Q: What surface does this nanobody cover on its target, an AcrR family transcriptional regulator from Micrococcales?

The target sequence is: MSSAREKILDAYEESLTTVGVAATTLDAVARIAGVSKGGLIYHFPSKEALADALIARFAGMARASADQLQGDAATTVRHFIEMSSSVGDELDTAWLAVMNLSRNGNQSATRAILELERSWHDAILESTGSPLVAHMTKLVGDGLYHSTSFVTESRESLPEAAKLLPSEEEREAIIRTLLDLLED

The starting nanobody is: QVQLVESGGRLVQTGGSLRLSCAASGDHSSLGVFGWFRQAPGKEREFVAAIIWDDGMTYYADSVAGRFTISRDNAKNTVALQMNSLKPEDTAIYYCAAKLNPRLVNEFGYWGQGTQVTVSS

A: A mostly helical one. With each chain numbered sequentially, not by an antibody scheme, CDR2 and the nearby framework cover target V19, A23 and I32, while CDR3 reaches from target T18 to L96, S149 and E153. Nothing here is measured: structures and binding effects alike are a model's predictions.

Q: Binder R103 forms a salt bridge with target D92, and binder L104 rests against target W95, H146 and S149. Does R103F with L104R help, hurt or make no difference?

A: It hurts predicted binding, and no reliable pose emerges. Losing the salt bridge or putting charge beside aromatic rings could be responsible, but the swaps aren't separated.

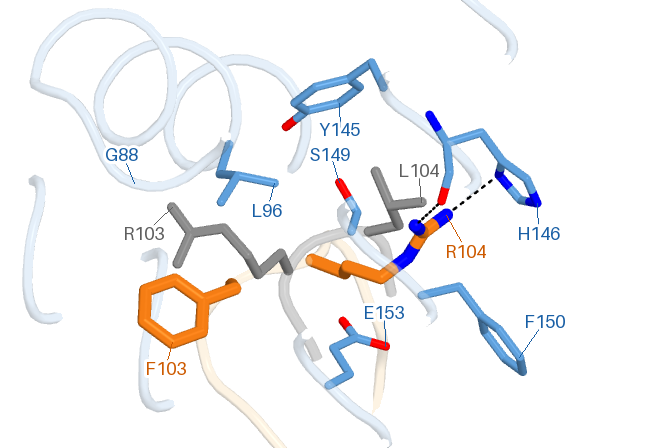
R103F and L104R near target L96, H146 and E153, with old side chains gray, new ones orange and target residues blue. In every panel, a dashed line is a polar contact in that particular model; the text goes by what most predictions agree on, which may be fewer bonds.

Q: Binder L100, in CDR3, has no stable contact with the target. Would the L100R variant bind better or worse than the running best?

A: Better, by prediction, so L100R is carried forward. The arginine finds no lasting partner either, so direct contacts don't explain the gain.

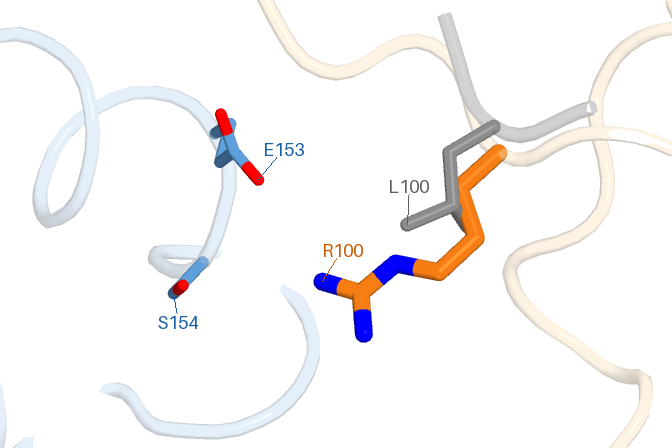
L100R with target E153 and S154.

Q: Besides pairing with target D92, binder R103 lies against target V87, L96 and S149. Does R103L reduce binding?

A: Yes, predicted binding drops sharply. The model cannot place this variant with confidence. Leucine offers a hydrocarbon surface but no charge, which suggests that this pose depends on the salt bridge.

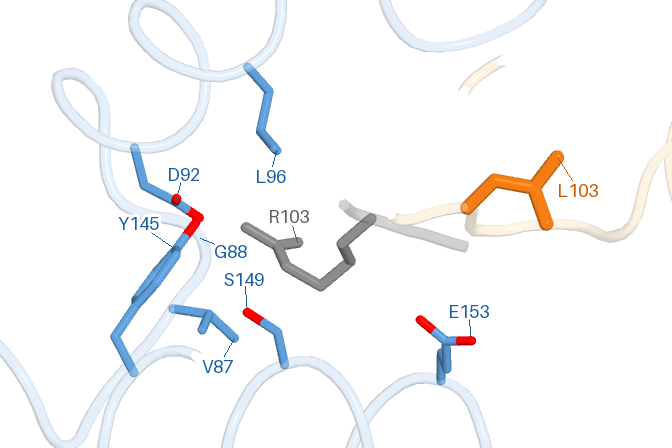
R103L laid onto the earlier pose, near target V87, D92 and L96.

Q: Binder D27, in CDR1, makes no consistent target contact. How does D27L rate: helpful, harmful or neutral?

A: Very harmful, the model predicts, and the pose becomes uncertain. The swap trades a charge for a hydrophobic group, but no lost contact accounts for the drop.

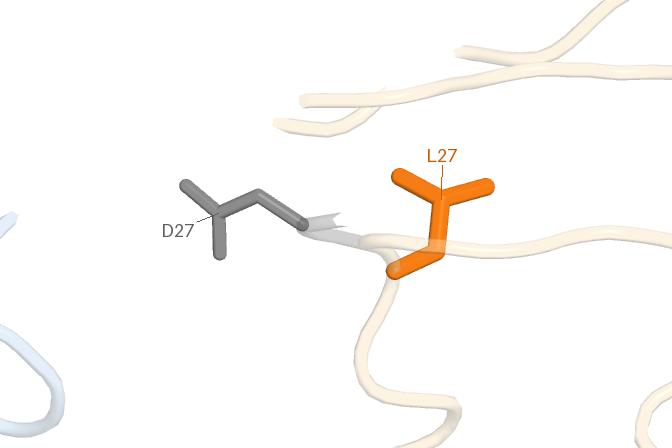
D27L laid onto the earlier pose, with no target residue close enough to draw.

Q: Binder I52, in CDR2, touches target V19. Would I52R together with D27L and R103L bind better or worse than the running best?

A: Worse, in the model, with no dependable pose. Two of these swaps already hurt separately, so the effect of I52R is hard to read.

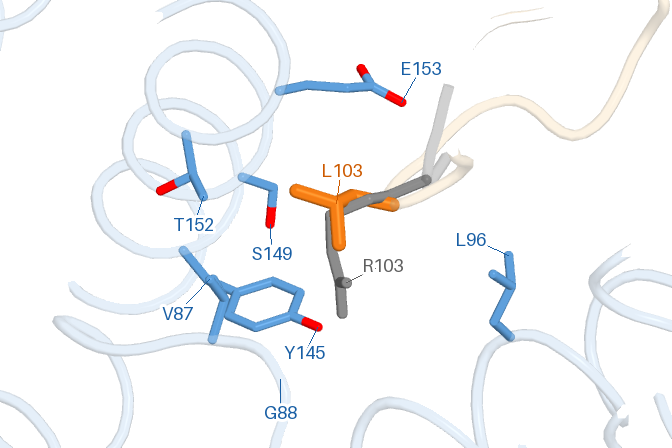
R103L in this variant, near target V87, L96 and T152.

Q: Binder M57, also in CDR2, leans on target R31 and I32. Does M57R with D27L and R103L reduce binding?

A: Yes, the predicted loss is large. The new contacts are unresolved, and D27L and R103L could explain the loss without any contribution from M57R.

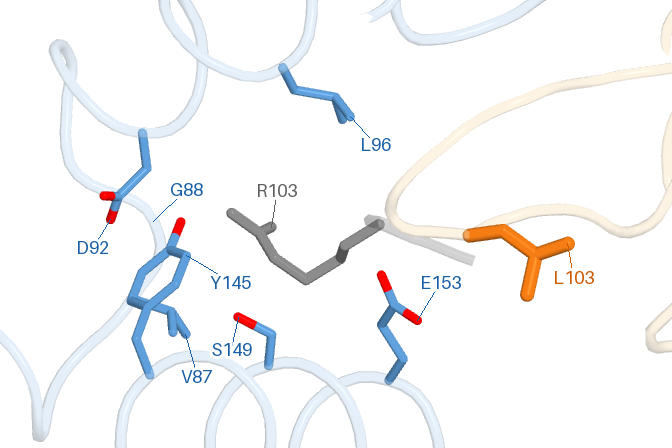
R103L in this variant, near target D92, L96 and S149.

Q: What about just D27L and R103L, replacing the binder's contact-free aspartate and its partner for target D92: help, harm or neither?

A: Heavy harm to computed binding. No clear pose appears, and evidently neither swap compensates for the other in this setting.

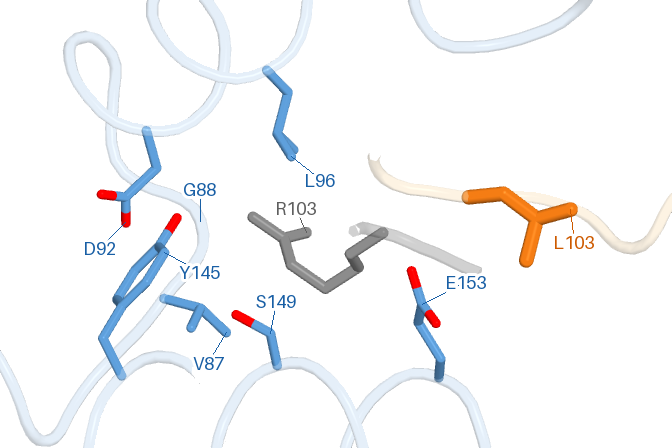
R103L in the double variant, near target V87, D92 and E153.

Q: Binder Y59 covers target V19, A23, A28 and I32; binder N101 grazes target T18 and E153; binder L104 meets target W95, H146 and S149. Would Y59S, N101F and L104G together bind better or worse?

A: Far worse, by prediction, without a settled pose. Serine and glycine remove much of the packing surface at two separate patches, a likely cause, though N101F may contribute.

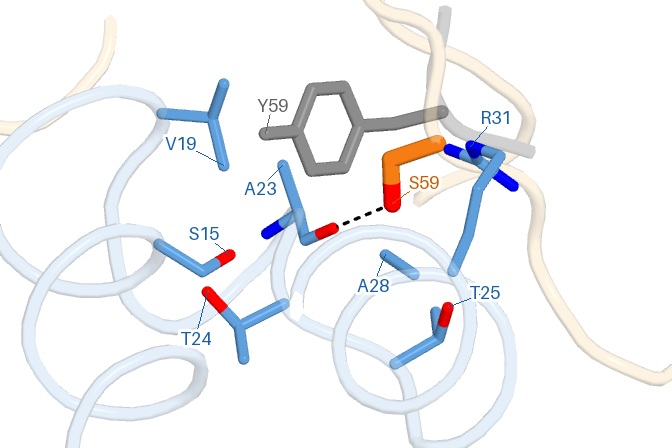
Y59S near target V19, A23 and A28.

Q: Binder P102 only brushes target E153. Does P102N reduce binding when joined by M57R, beside target I32, and R103L, beside target D92?

A: Yes, it lowers modelled binding, and the placement is unreliable. The missing salt bridge may again matter, and replacing proline could loosen CDR3.

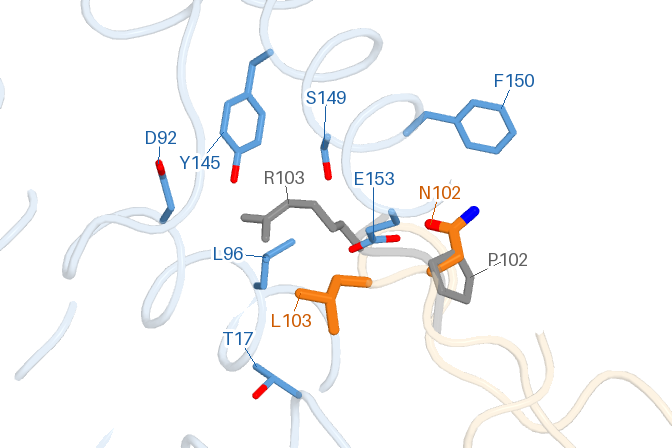
P102N and R103L near target D92, L96 and E153.

Q: R103G removes the whole binder side chain that reaches target V87, D92 and L96. Helpful, harmful or neutral?

A: Harmful in the prediction, though less so than leucine, with the pose again in doubt. Every replacement so far loses the positive charge, consistent with target D92 favoring it in this arrangement.

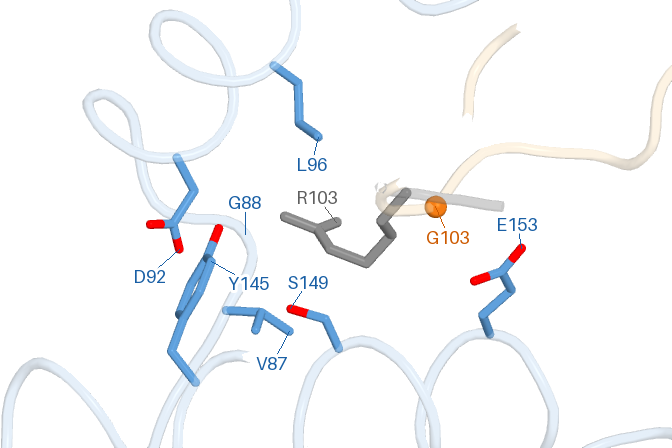
R103G near target V87, D92 and L96.

Q: Binder I52 touches target V19, and binder M57 touches target R31 and I32. Would I52L with M57V bind better or worse than the running best?

A: Worse, as computed, and no trustworthy contacts emerge. Both positions stay hydrophobic, so that property alone seems insufficient; shape or reach may matter.

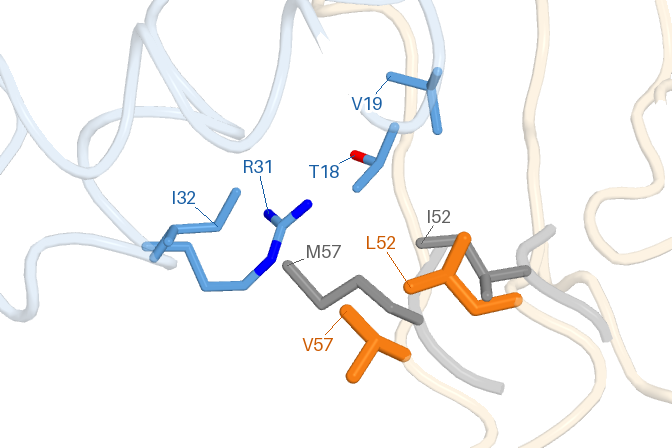
I52L and M57V near target V19, R31 and I32.

Q: Binder D54 and E107 lack steady partners, while binder N101 skims target T18 and E153. Does combining D54K, N101R and E107Q reduce binding?

A: Yes, it is expected to fall steeply, and the model settles on no pose. All three swaps make the binder more positive, so added positive charge is no general recipe. The old contacts point to no single culprit.

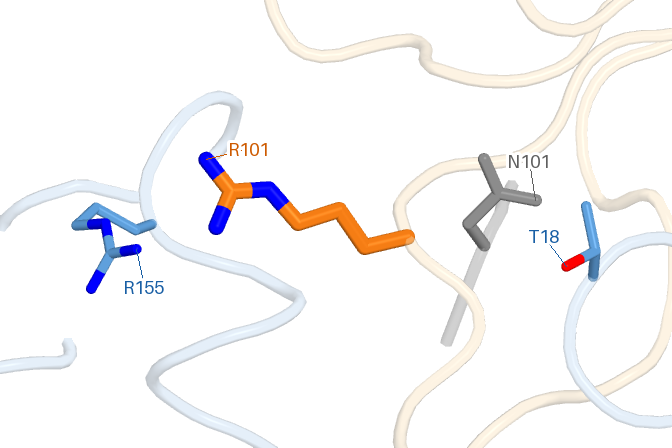
N101R near target T18 and R155.

Q: How does D27L with I52R and M57R rate? Binder D27 has no regular partner, while binder I52 and M57 sit against target V19, R31 and I32.

A: It helps predicted binding greatly, and this variant becomes the running best. Both arginines form salt bridges with target E14. Binder R52 also lies against target T18, and binder R57 hydrogen-bonds to the backbone of target I32.

The pose shifts too. Binder S29 gains a hydrogen bond to target E156, binder V33 meets target T18, and binder F47 trades target A22 for V19. Binder T58 loses its backbone bond to target R31, and binder Y59 leaves target A28.

Paired arginines around one glutamate plausibly drive the gain, since D27L hurts alone and still makes no stable contact. No variant isolates the pair, however.

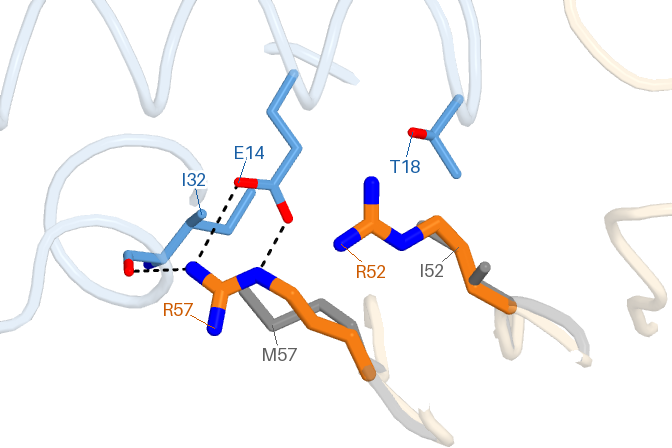
I52R and M57R near target E14, T18 and I32, with the old binder laid onto the new pose.

Q: Binder S29 now bonds to target E156, and binder R103 rests on target S149 and E153. Would S29G with R103L bind better or worse than the running best?

A: Better, the model predicts, and both swaps are kept. Binder L103 nestles against target V87, S149, T152 and E153, with a backbone hydrogen bond to E153. Binder G29 hardly reaches target E156, while binder N106 gains a hydrogen bond to target N100.

In the shifted pose, binder R103 already lacks its bridge to target D92, so leucine probably adds packing without the earlier cost. S29G may share the credit.

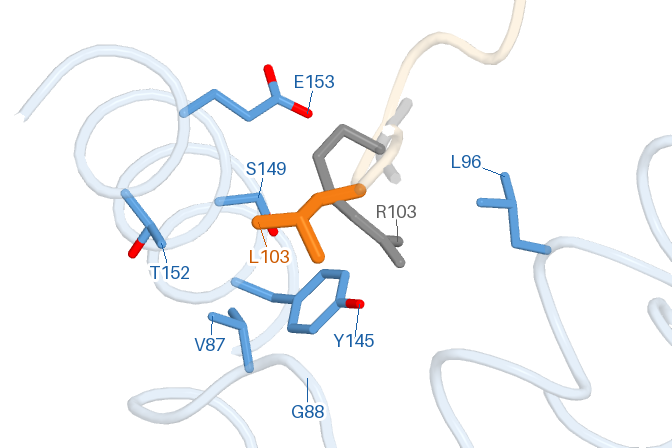
R103L near target V87, S149, T152 and E153.

Q: Binder K99 hydrogen-bonds to the backbone of target T17 and T18, and binder N106 to that of target L16 and T17. Binder L103 sits by target V87 and T152. Does the K99Y, L103F, N106V variant reduce binding?

A: Yes, severely in the prediction, leaving no convincing pose. Valine's side chain cannot hydrogen-bond, tyrosine is a poor mimic of lysine, and phenylalanine may crowd its site. Any of these could contribute.

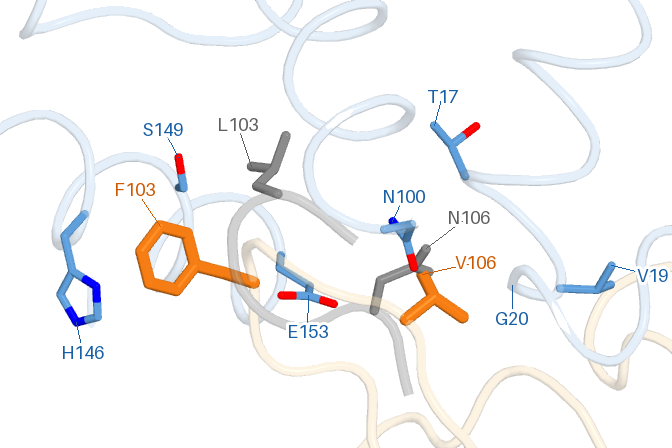
L103F and N106V near target T17, N100, S149 and E153.

Q: Binder G32, in CDR1, has no persistent target contact. Is G32A helpful, harmful or neutral?

A: Neutral for predicted binding, so the running best keeps glycine. Alanine gains no partner, and its methyl group seems tolerated, although binder R52 loses touch with target T18 and binder N106 loses its hydrogen bond to target N100.

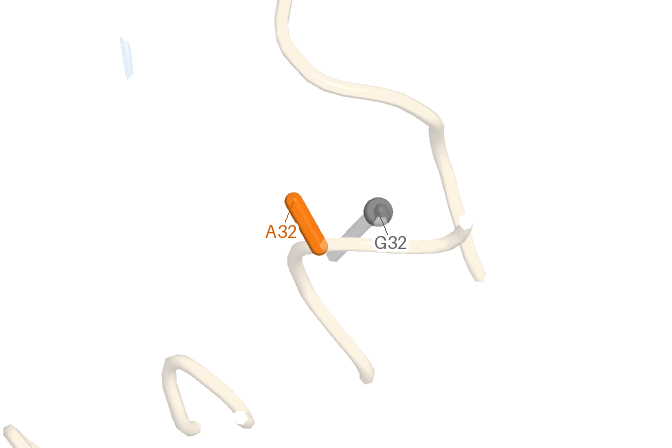
G32A, with no target residue near enough to draw.

Q: Binder H28 lies against target E156, binder G29 grazes it, and binder K99 bonds to the target backbone at T17 and T18. Would H28T, G29S and K99L together bind better or worse?

A: Much worse, as modelled, with no secure placement. Leucine cannot supply lysine's hydrogen bonds, making K99L a reasonable suspect, but the CDR1 swaps may also count.

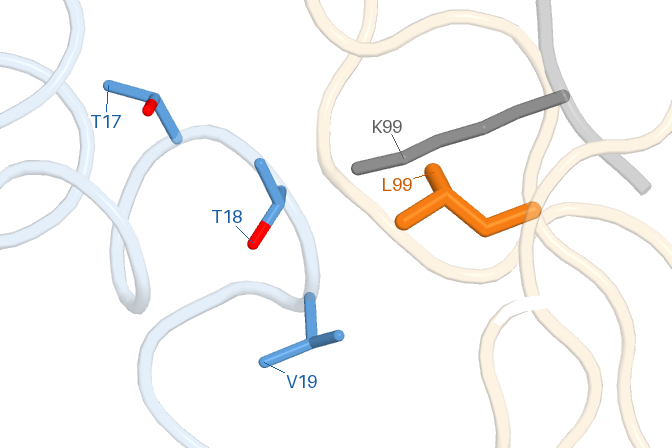
K99L near target T17, T18 and V19.

Q: Which design comes out best overall?

A: The one carrying D27L, S29G, I52R, M57R, L100R and R103L. It is predicted to bind far better than the start, with moderate confidence in its interface.

Its sequence is: QVQLVESGGRLVQTGGSLRLSCAASGLHGSLGVFGWFRQAPGKEREFVAAIRWDDGRTYYADSVAGRFTISRDNAKNTVALQMNSLKPEDTAIYYCAAKRNPLLVNEFGYWGQGTQVTVSS

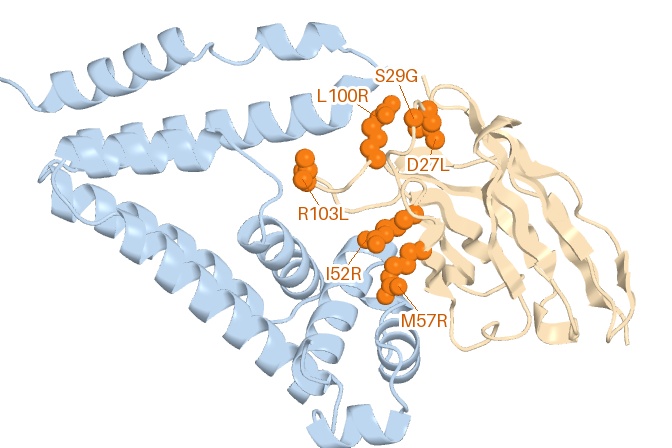
The final complex, with the target pale blue, the binder pale orange and side chains that differ from the start as orange spheres.

Q: What does this target want from a binder?

A: The predictions favor long, positive side chains at binder positions 52 and 57, both reaching target E14. Beside them, aromatic binder F47 and Y59 cover the patch around target V19. In CDR3, they favor hydrogen-bond donors, binder K99 and N106, facing the target backbone from L16 to T18, and leucines at binder 103 and 104 against the target helix around S149 and E153. Arginine at binder 100 is favored too, without an evident contact.

They disfavor variants that shrink binder Y59 and L104, replace those donors, or add positive charge around binder 54, 101 and 107, though that evidence comes from combined swaps. They also make position 103 depend on the pose: arginine is preferred while it reaches target D92, and leucine appears in an improved design only once that bridge is already gone.